# A nanobody against an EthD domain-containing protein, one variant at a time

The site on this bacterial EthD domain-containing protein posed a mixed chemical problem. Acidic and basic side chains lay among alanines, prolines and tyrosines on a mostly helical surface, so a binder had to cover apolar patches without stranding the neighbouring charges away from water. All structures and binding outcomes described here were computed, not measured.

Target sequence: MFKVMSFLTKKDGMDTREFINYYENNHVPLIASIAPVPDGYKRNYIIKDNIQGEVGDYDVITEMTFSNREAYETWVAKMYAPDTGVIEDESRFLDRSKTKPHFIEEYKTDK

Starting nanobody: DVQLVESGGGLVQPGGSLRLSCAASGFIDRIFIMSWFRQAPGKEREFIGAILWSRGSIYYADSEKGRFTISRDNSKNTLYLQMNSLRPEDTAVYYCAALERDPDTGFIRGSYWGQGTLVTVSS

The predicted pose of the binder on its target:
């Protein structure tokens, strides 16, 4: 299993409800129309109670799970081909200059 | 910016072979992945395969059955697609793409198509 977590920041001037609505109802369908994500595709929206932006300026952690690194790199090549519209769509709701993908080695405790 | 120019397309008989080239120029230092796609008349564009430019790792579409081989020449910044045992259904415009990534953040900065090169397979 190969897990990627991308730390994403919403576009300036977009409120949180608009951001979630766009990601879920516009961006996710676009992604799904281009290629199936091999395994899990999850958006983990950060709940900001008394946080004053000190949490590293992220609004969502999007996680994706692939069978291996090669599957991830193949998916990236398809997804970000120039005419898919993905880069343009990201610019409508994300500050793309702040996107930070991380490769994850996951450990968990059973029970 | 990155500029990509495909060449090597043409008319070929079923069972024949062609080698396509994609020469990259311009601001090529940040190329992360180069890829081949094709688009047959009336169909959506189809991924063929990709090469991770820094490591040379090559990945093919699951539907690819071993008739096509991707390679590169780093000294010429050129990507190749060797196509063997060509069939009429391989008739398509073949496109090269390059994907640029910021080396500091991993951010996908942009992507570029070439103009495409037509491959026609007919008797």
């Amino acid at each position: 299993m190969f897990k990627v977590m991308s730390f994403l920041t919403k576009k300036d001037g977009m409120d949180t409800r608009e951001f979630i609505n766009y990601y879920e109802n516009n961006h996710v369908p676009l992604i799904a129309s281009i290629a199936p994500v091999p395994d899990g595709y999850k958006r983990n929206y950060i709940i900001k109670d008394n946080i004053q932006g000190e949490v590293g300026d992220y609004d969502v952690i999007t996680e994706m799970t692939f069978s291996n690194r090669e599957a991830y790199e193949t998916w990236v090549a398809k997804m970000y081909a120039p005419d898919t519209g993905v880069i343009e769509d990201e610019s409508r709701f994300l500050d793309r200059s702040k996107t930070k993908p991380h490769f994850i080695e996951e450990y968990k405790t059973d029970k | 910016d990155v500029q990509l120019v495909e060449s090597g397309g043409g008319l070929v008989q079923p069972g024949g072979s062609l080698r396509l080239s994609c020469a990259a120029s311009g601001f090529i230092d940040r190329i992360f992945i180069m890829s081949w796609f094709r688009q047959a008349p009336g169909k959506e564009r189809e991924f063929i395969g990709a090469i991770l430019w820094s490591r040379g790792s090559i990945y093919y579409a699951d539907s690819e059955k071993g008739r096509f081989t991707i390679s590169r020449d780093n000294s010429k910044n050129t990507l190749y697609l060797q196509m063997n045992s060509l069939r009429p259904e391989d008739t398509a415009v073949y496109y090269c793409a390059a994907l640029e990534r910021d080396p500091d953040t991993g951010f996908i900065r942009g992507s570029y198509w070439g103009q495409g090169t037509l491959v026609t397979v007919s008797s």

Numbering runs sequentially along each chain and follows no antibody scheme. In the starting model, the nanobody's framework residues Phe37, Phe47 and Trp113 lay along the target from Thr74 to Asp83, and its Arg45 formed a salt bridge with that aspartate. CDR2 faced target Arg69, Glu70 and Glu73, while CDR3 reached across target Val76, Tyr80, Pro82 and Arg96. Each variant was made from, and compared with, the best design so far, called the template.

## 1. A97G/L99T

In CDR3, Ala97 grazed target Pro82, and Leu99 rested against target Val76 and Tyr80. After A97G/L99T, predicted affinity was about the same, and the template stood. Binder Thr99 hydrogen-bonded to the backbone of target Tyr80, which may have offset the lost apolar contact.

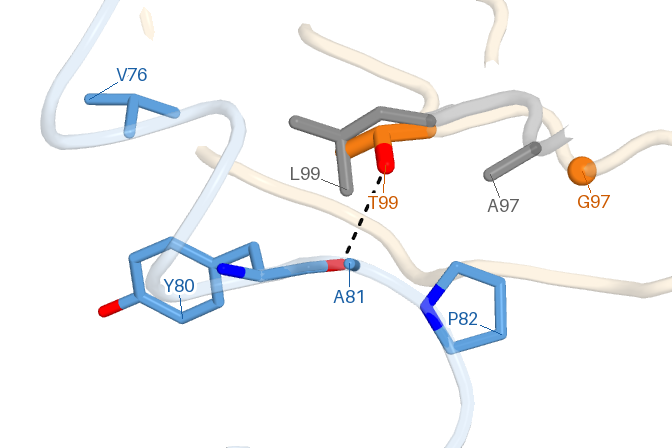
L99T and A97G by target Val76, Tyr80 and Pro82, with old side chains gray, new ones orange and target residues blue. Only one of the repeated predictions is pictured each time, with dashes for its possible hydrogen bonds; the text counts only contacts that most of the models share.

## 2. A50S/A97L

Binder Ala50 and Ala97 made only glancing contact with target Ala77 and Pro82, respectively. A50S/A97L was predicted to bind more loosely than the template and was dropped. No reliable pose emerged. Crowding is plausible, since both side chains grew, but neither can be singled out.

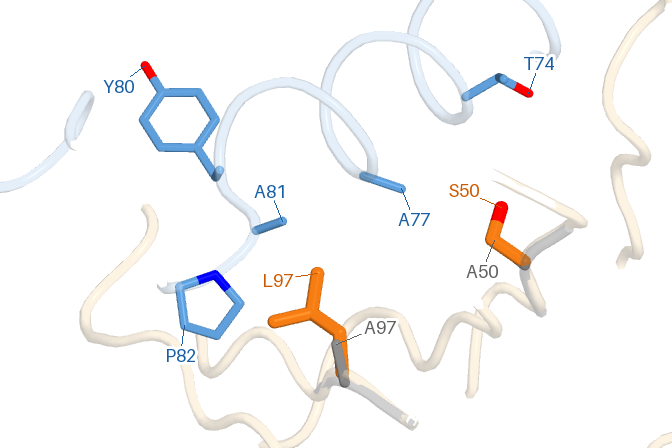
A97L and A50S, laid onto the earlier design's pose, near target Ala77, Tyr80 and Pro82.

## 3. F107R/S111D

In CDR3, Phe107 lay against target Arg96, while Ser111 hydrogen-bonded to the target's Tyr80 backbone and touched its Pro82. Modelled affinity after F107R/S111D was greatly reduced, and the pair was discarded. The binder could not be placed with confidence. Arginine facing arginine could be responsible, as could a carboxylate pressed against backbone and proline.

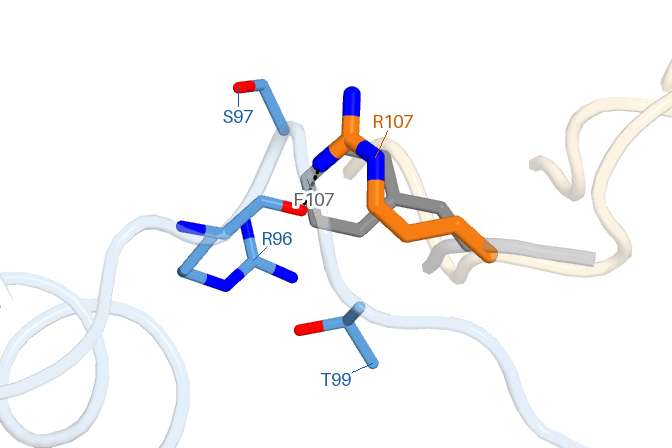
F107R beside target Arg96, Ser97 and Thr99.

## 4. R55K/Y59K

In CDR2, Arg55 sat near the like charge of target Arg69, and Tyr59 covered target Glu70 and Glu73, hydrogen-bonding to the latter. R55K/Y59K amounted to no real change in predicted binding, so the template stayed. Binder Lys55 had no stable partner, and Lys59 touched only target Glu70. Reduced repulsion may have balanced the lost contacts.

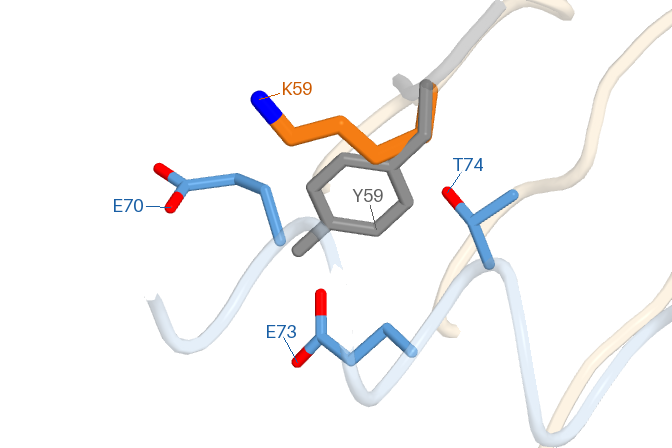
Y59K facing target Glu70, Glu73 and Thr74.

## 5. S35G/G106W

Ser35 in CDR1 brushed target Ala77, and Gly106 in CDR3 brushed target Pro101. After S35G/G106W, computed affinity was lower, and neither substitution was kept. There was no trustworthy pose to explain why. Adding one glycine and removing another could alter backbone preferences at either position.

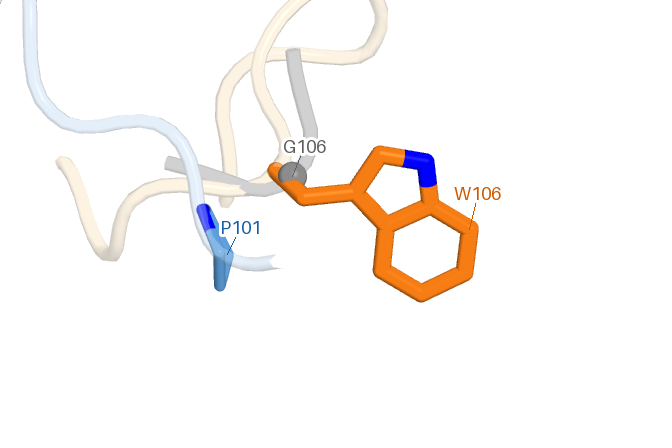
G106W near target Pro101.

## 6. F32Y/G110W

Phe32 in CDR1 just reached target Val76, as Gly110 in CDR3 did target Ile87. F32Y/G110W was predicted to bind far more tightly, and it became the template.

The new side chains made only light contacts, Tyr32 with target Tyr72, Glu73 and Val76, and Trp110 with target Ile87. Elsewhere, binder Phe107 moved from target Arg96 to Tyr80 and Pro101, and binder Ile108 gained target Val76. CDR3 may have become better seated, but the direct contacts do not explain so large a gain or assign it to either substitution.

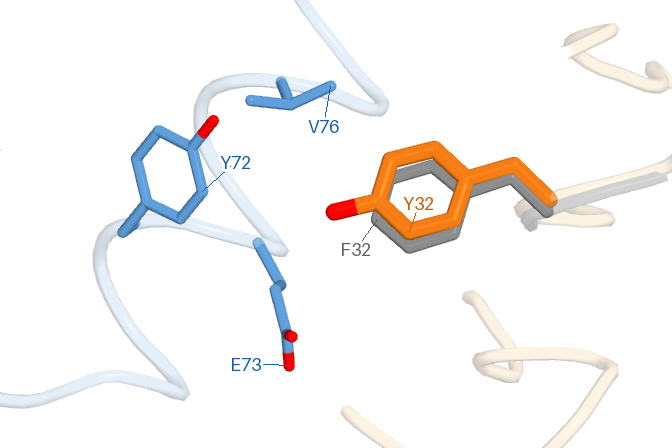
F32Y alongside target Tyr72, Glu73 and Val76.

## 7. S111Y

Binder Ser111 still hydrogen-bonded to the target's Tyr80 backbone and nestled against its Pro82. Expected affinity after S111Y was sharply reduced, so serine stayed. The tyrosine bonded to the backbone of target Pro82 instead and reached Ile87, while binder Phe47, Leu99 and Phe107 lost contact with target Thr74, Val76 and Tyr80, respectively. The ring probably needed more room than was available and disturbed the wider interface.

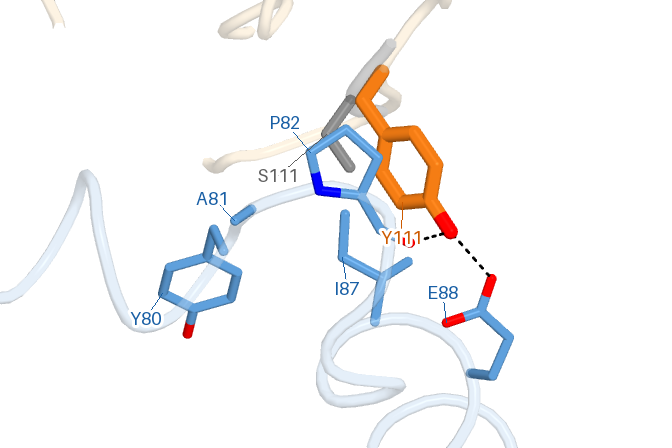
S111Y among target Tyr80, Pro82 and Ile87.

## 8. R55Q/W110L

Binder Arg55, though close to target Arg69, now formed a salt bridge with target Glu73, and binder Trp110 skimmed target Ile87. R55Q/W110L represented no clear change in predicted binding and was not adopted. Gln55 made no lasting contact, Leu110 skimmed the same isoleucine, and binder Tyr32 replaced Tyr59 in hydrogen-bonding to target Glu73. Neither the arginine nor the indole appeared indispensable.

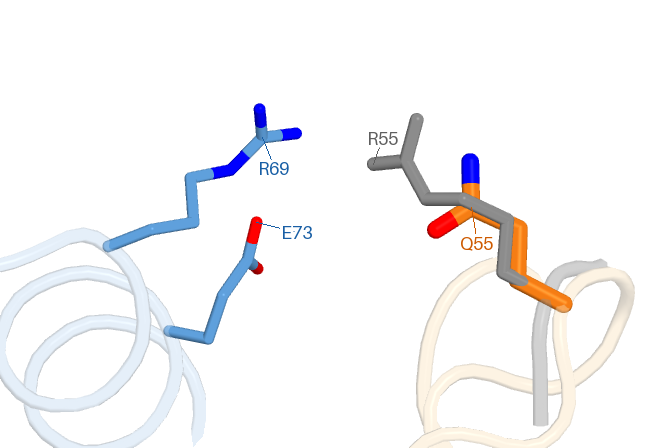
R55Q near target Arg69 and Glu73.

## 9. Y59L

Binder Tyr59 lay across target Glu70 and Glu73, with a hydrogen bond to Glu73. After Y59L, predicted affinity was higher, and this variant became the template. Leucine kept both packing contacts without the bond, and binder Phe107 returned from target Tyr80 and Pro101 to Arg96. The methylenes of glutamate offer an apolar surface that leucine may have fitted better, and a hydrogen bond competing with water is often worth little.

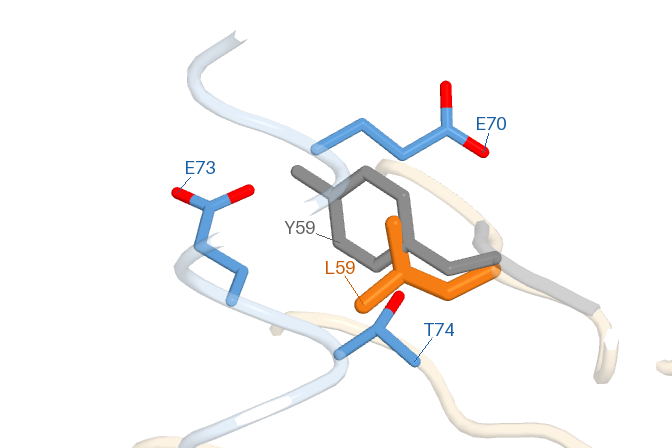
Y59L against target Glu70, Glu73 and Thr74.

## 10. I108D

Ile108 in CDR3 pressed against target Val76 and Tyr80 and made a backbone hydrogen bond to target Arg96. I108D was predicted to bind far more loosely and was rejected. The model offered no dependable pose. Most likely the substitution removed a hydrophobic anchor and put a charge where shedding water would be costly.

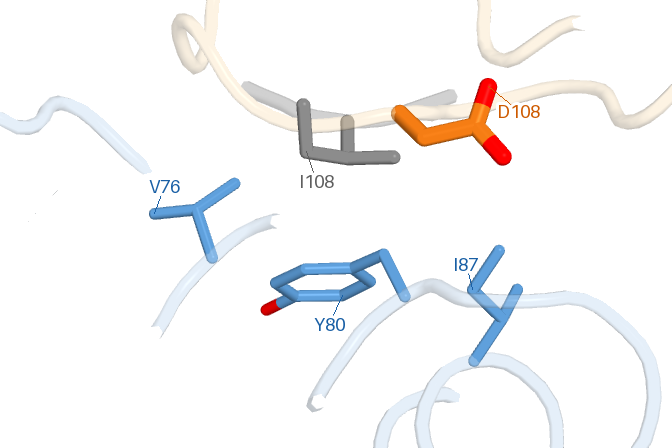
I108D by target Val76, Tyr80 and Ile87.

## 11. F107Y/R109Y

Binder Phe107 touched target Arg96 and Thr99, and binder Arg109 made a backbone hydrogen bond to that same Arg96. Computed affinity after F107Y/R109Y was essentially unchanged, as was the template. Tyr107 hydrogen-bonded to target Arg96, whereas Tyr109 only grazed target Ile87. New packing around target Pro82, Ile87 and Glu88 may have compensated for lost contacts with its Val76 and the broken salt bridge to its Asp83.

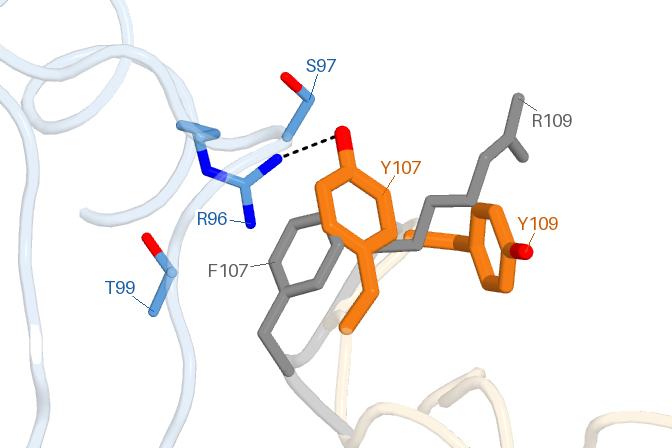
F107Y and R109Y with target Arg96, Ser97 and Thr99.

## 12. I58Q/S111L

Ile58 in CDR2 had no persistent target contact, whereas binder Ser111 engaged the target's Tyr80 backbone and Pro82. I58Q/S111L was a large regression in predicted binding and was set aside. No convincing pose was found. Leucine is bulkier than serine and lacks its hydroxyl, so the result agreed with S111Y, although Gln58 may have contributed.

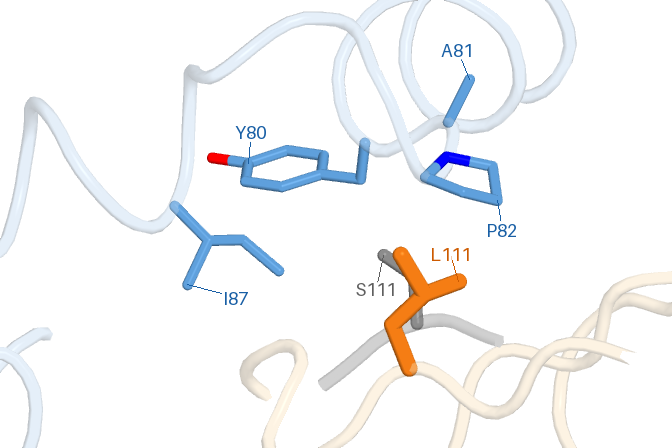
S111L next to target Tyr80, Pro82 and Ile87.

## 13. S35V

Binder Ser35 made slight contact with target Ala77. After S35V, modelled affinity was lower, and serine was retained. Valine touched that alanine just as lightly, but binder Phe47 lost it, binder Trp113 lost target Ala81, and the salt bridge to target Asp83 broke. Despite new contacts at target Pro82, the branched side chain seems to have unsettled the framework face.

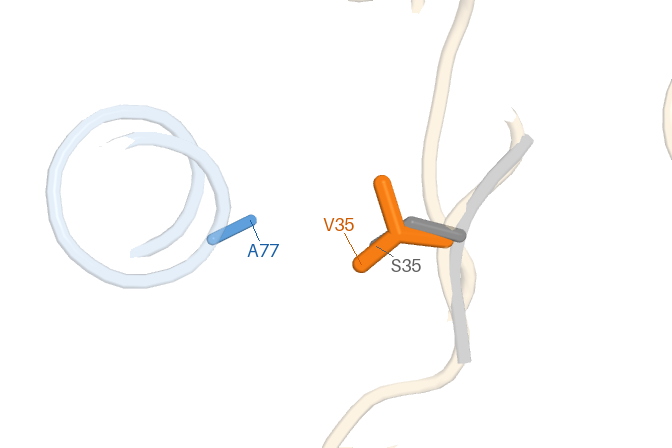
S35V opposite target Ala77.

## 14. Y32K/R109D

Binder Tyr32 lightly touched target Glu73 and Val76, and binder Arg109 had its backbone hydrogen bond to target Arg96. Y32K/R109D was expected to bind much more weakly and was not kept. The pose was too uncertain to interpret. Both new charges looked complementary to nearby target residues, but losing the aromatic ring or altering CDR3 may have mattered more.

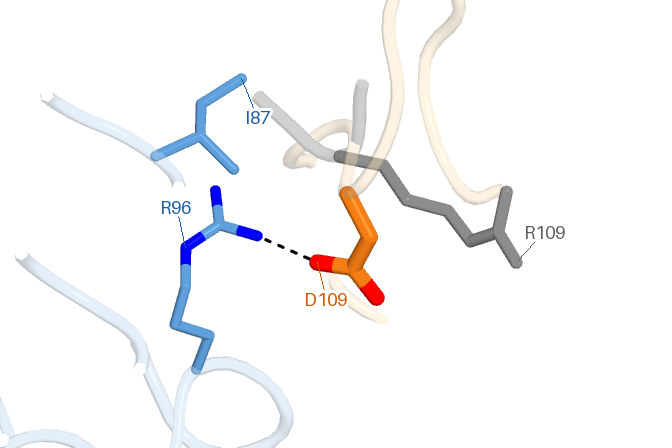
R109D near target Ile87 and Arg96.

## 15. L52N/F107W

Leu52 in CDR2 leaned on target Glu73, and binder Phe107 on target Arg96 and Thr99. Predicted affinity after L52N/F107W was improved, making this the template.

Asn52 kept the packing and added a hydrogen bond to target Glu73, which binder Ile33 now also touched. Trp107 spanned target Tyr80, Thr99 and Pro101 and hydrogen-bonded to Glu90. An amide and an indole can each donate to a carboxylate, so either substitution, or both, may have helped.

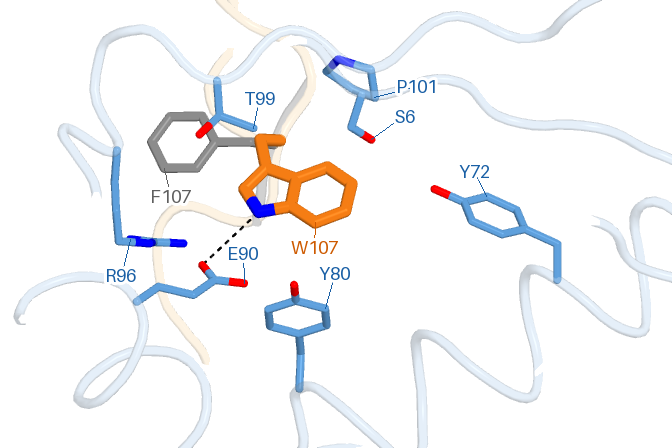
F107W amid target Tyr80, Glu90, Arg96, Thr99 and Pro101.

## 16. A97R

Binder Ala97, at the base of CDR3, scarcely reached target Pro82. A97R marked a steep regression in computed binding, and alanine stayed. No credible pose remained. Since glycine had been tolerated here and the leucine-containing variant had not, there was probably too little space for a long, charged side chain.

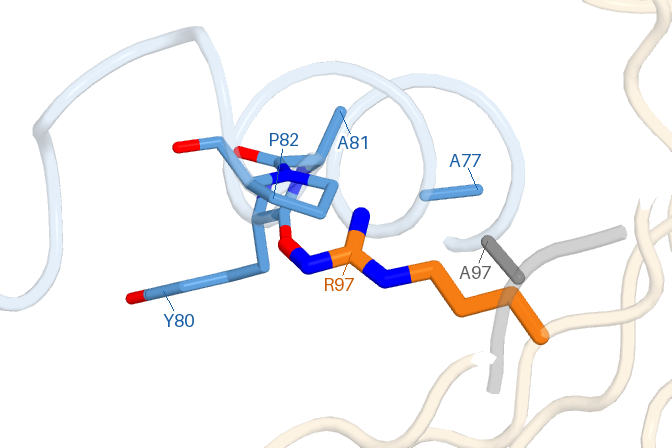
A97R by target Ala77, Tyr80, Ala81 and Pro82.

## 17. L59Y/W107Y

Binder Leu59 covered target Glu70, Glu73 and Thr74, while binder Trp107 lay on target Tyr80, Thr99 and Pro101 and bonded to Glu90. After L59Y/W107Y, predicted affinity was about the same, leaving the template in place. Binder Tyr59 and Tyr32 both hydrogen-bonded to target Glu73, and Tyr107 to target Arg96. These bonds may have made up for what was lost, suggesting that leucine's earlier advantage depended on context.

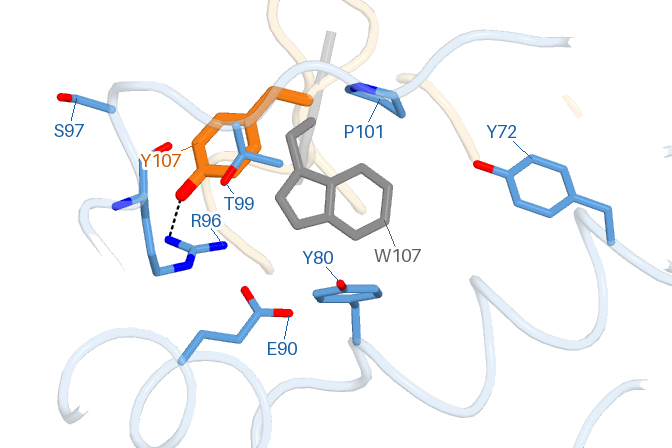
W107Y with target Tyr80, Glu90, Arg96 and Thr99.

## 18. L59K/G106F

Binder Leu59 rested on target Glu70, Glu73 and Thr74, and binder Gly106 just met target Pro101. In predicted binding, L59K/G106F was probably indistinguishable from the template, which was kept. Lys59 touched target Glu70 and Ala71, and Phe106 settled against target Pro101 and Phe103. The added aromatic contact may have been cancelled by losses at target Ala77, Tyr80 and Asp83.

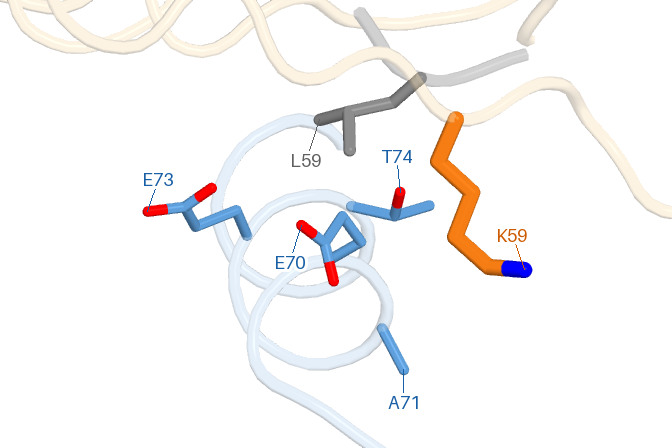
L59K beside target Glu70, Ala71, Glu73 and Thr74.

## 19. R55E/L59K

Binder Arg55 lay against target Arg69 despite their like charges, and binder Leu59 against target Glu70, Glu73 and Thr74. Modelled affinity after R55E/L59K was greatly reduced, and the pair was dropped. There was no reliable pose. Lys59 had been tolerated in other pairings, so suspicion falls on Glu55, perhaps repelled by the target's glutamates, although it was never tested alone.

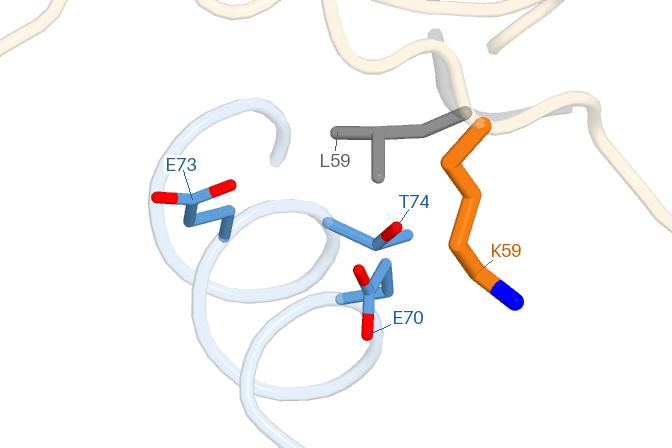
L59K, laid onto the earlier design's pose, near target Glu70, Glu73 and Thr74.

## The best design and what the target wants

The best design was variant 15, carrying F32Y/L52N/Y59L/F107W/G110W. It was predicted to bind far better than the start, with a confidently modelled interface.

Final sequence: DVQLVESGGGLVQPGGSLRLSCAASGFIDRIYIMSWFRQAPGKEREFIGAINWSRGSILYADSEKGRFTISRDNSKNTLYLQMNSLRPEDTAVYYCAALERDPDTGWIRWSYWGQGTLVTVSS

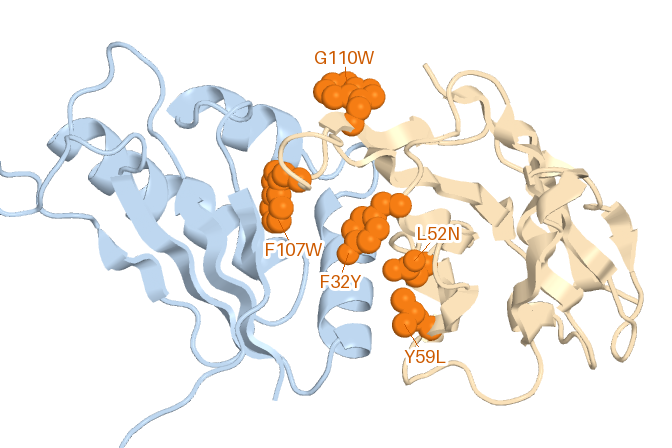
The final complex, with the target pale blue, the binder pale orange and side chains that differ from the start as orange spheres.

The predictions favor hydrophobic cover over target Val76 and Tyr80, supplied by binder Ile108 and the more replaceable Leu99. Binder position 107 suits an aromatic ring, with tryptophan also reaching target Glu90. Binder Tyr32 and Trp110 were favored as a pair, although a variant with leucine at 110 did about as well. Framework Phe37, Phe47, Trp113 and Arg45 hold the target stretch from Thr74 to Asp83, but were never varied.

Opposite target Glu70 and Glu73, the models favor packing and neutral hydrogen-bond donors, as in binder Leu59 and Asn52. They also favor small residues at binder positions 35, 97 and 111, particularly the serine at 111 that bonds to the target backbone. They argue against bulk at those positions, against aspartate at binder 108 and, less certainly, against acidic residues at binder 55 and 109, even with a target arginine nearby.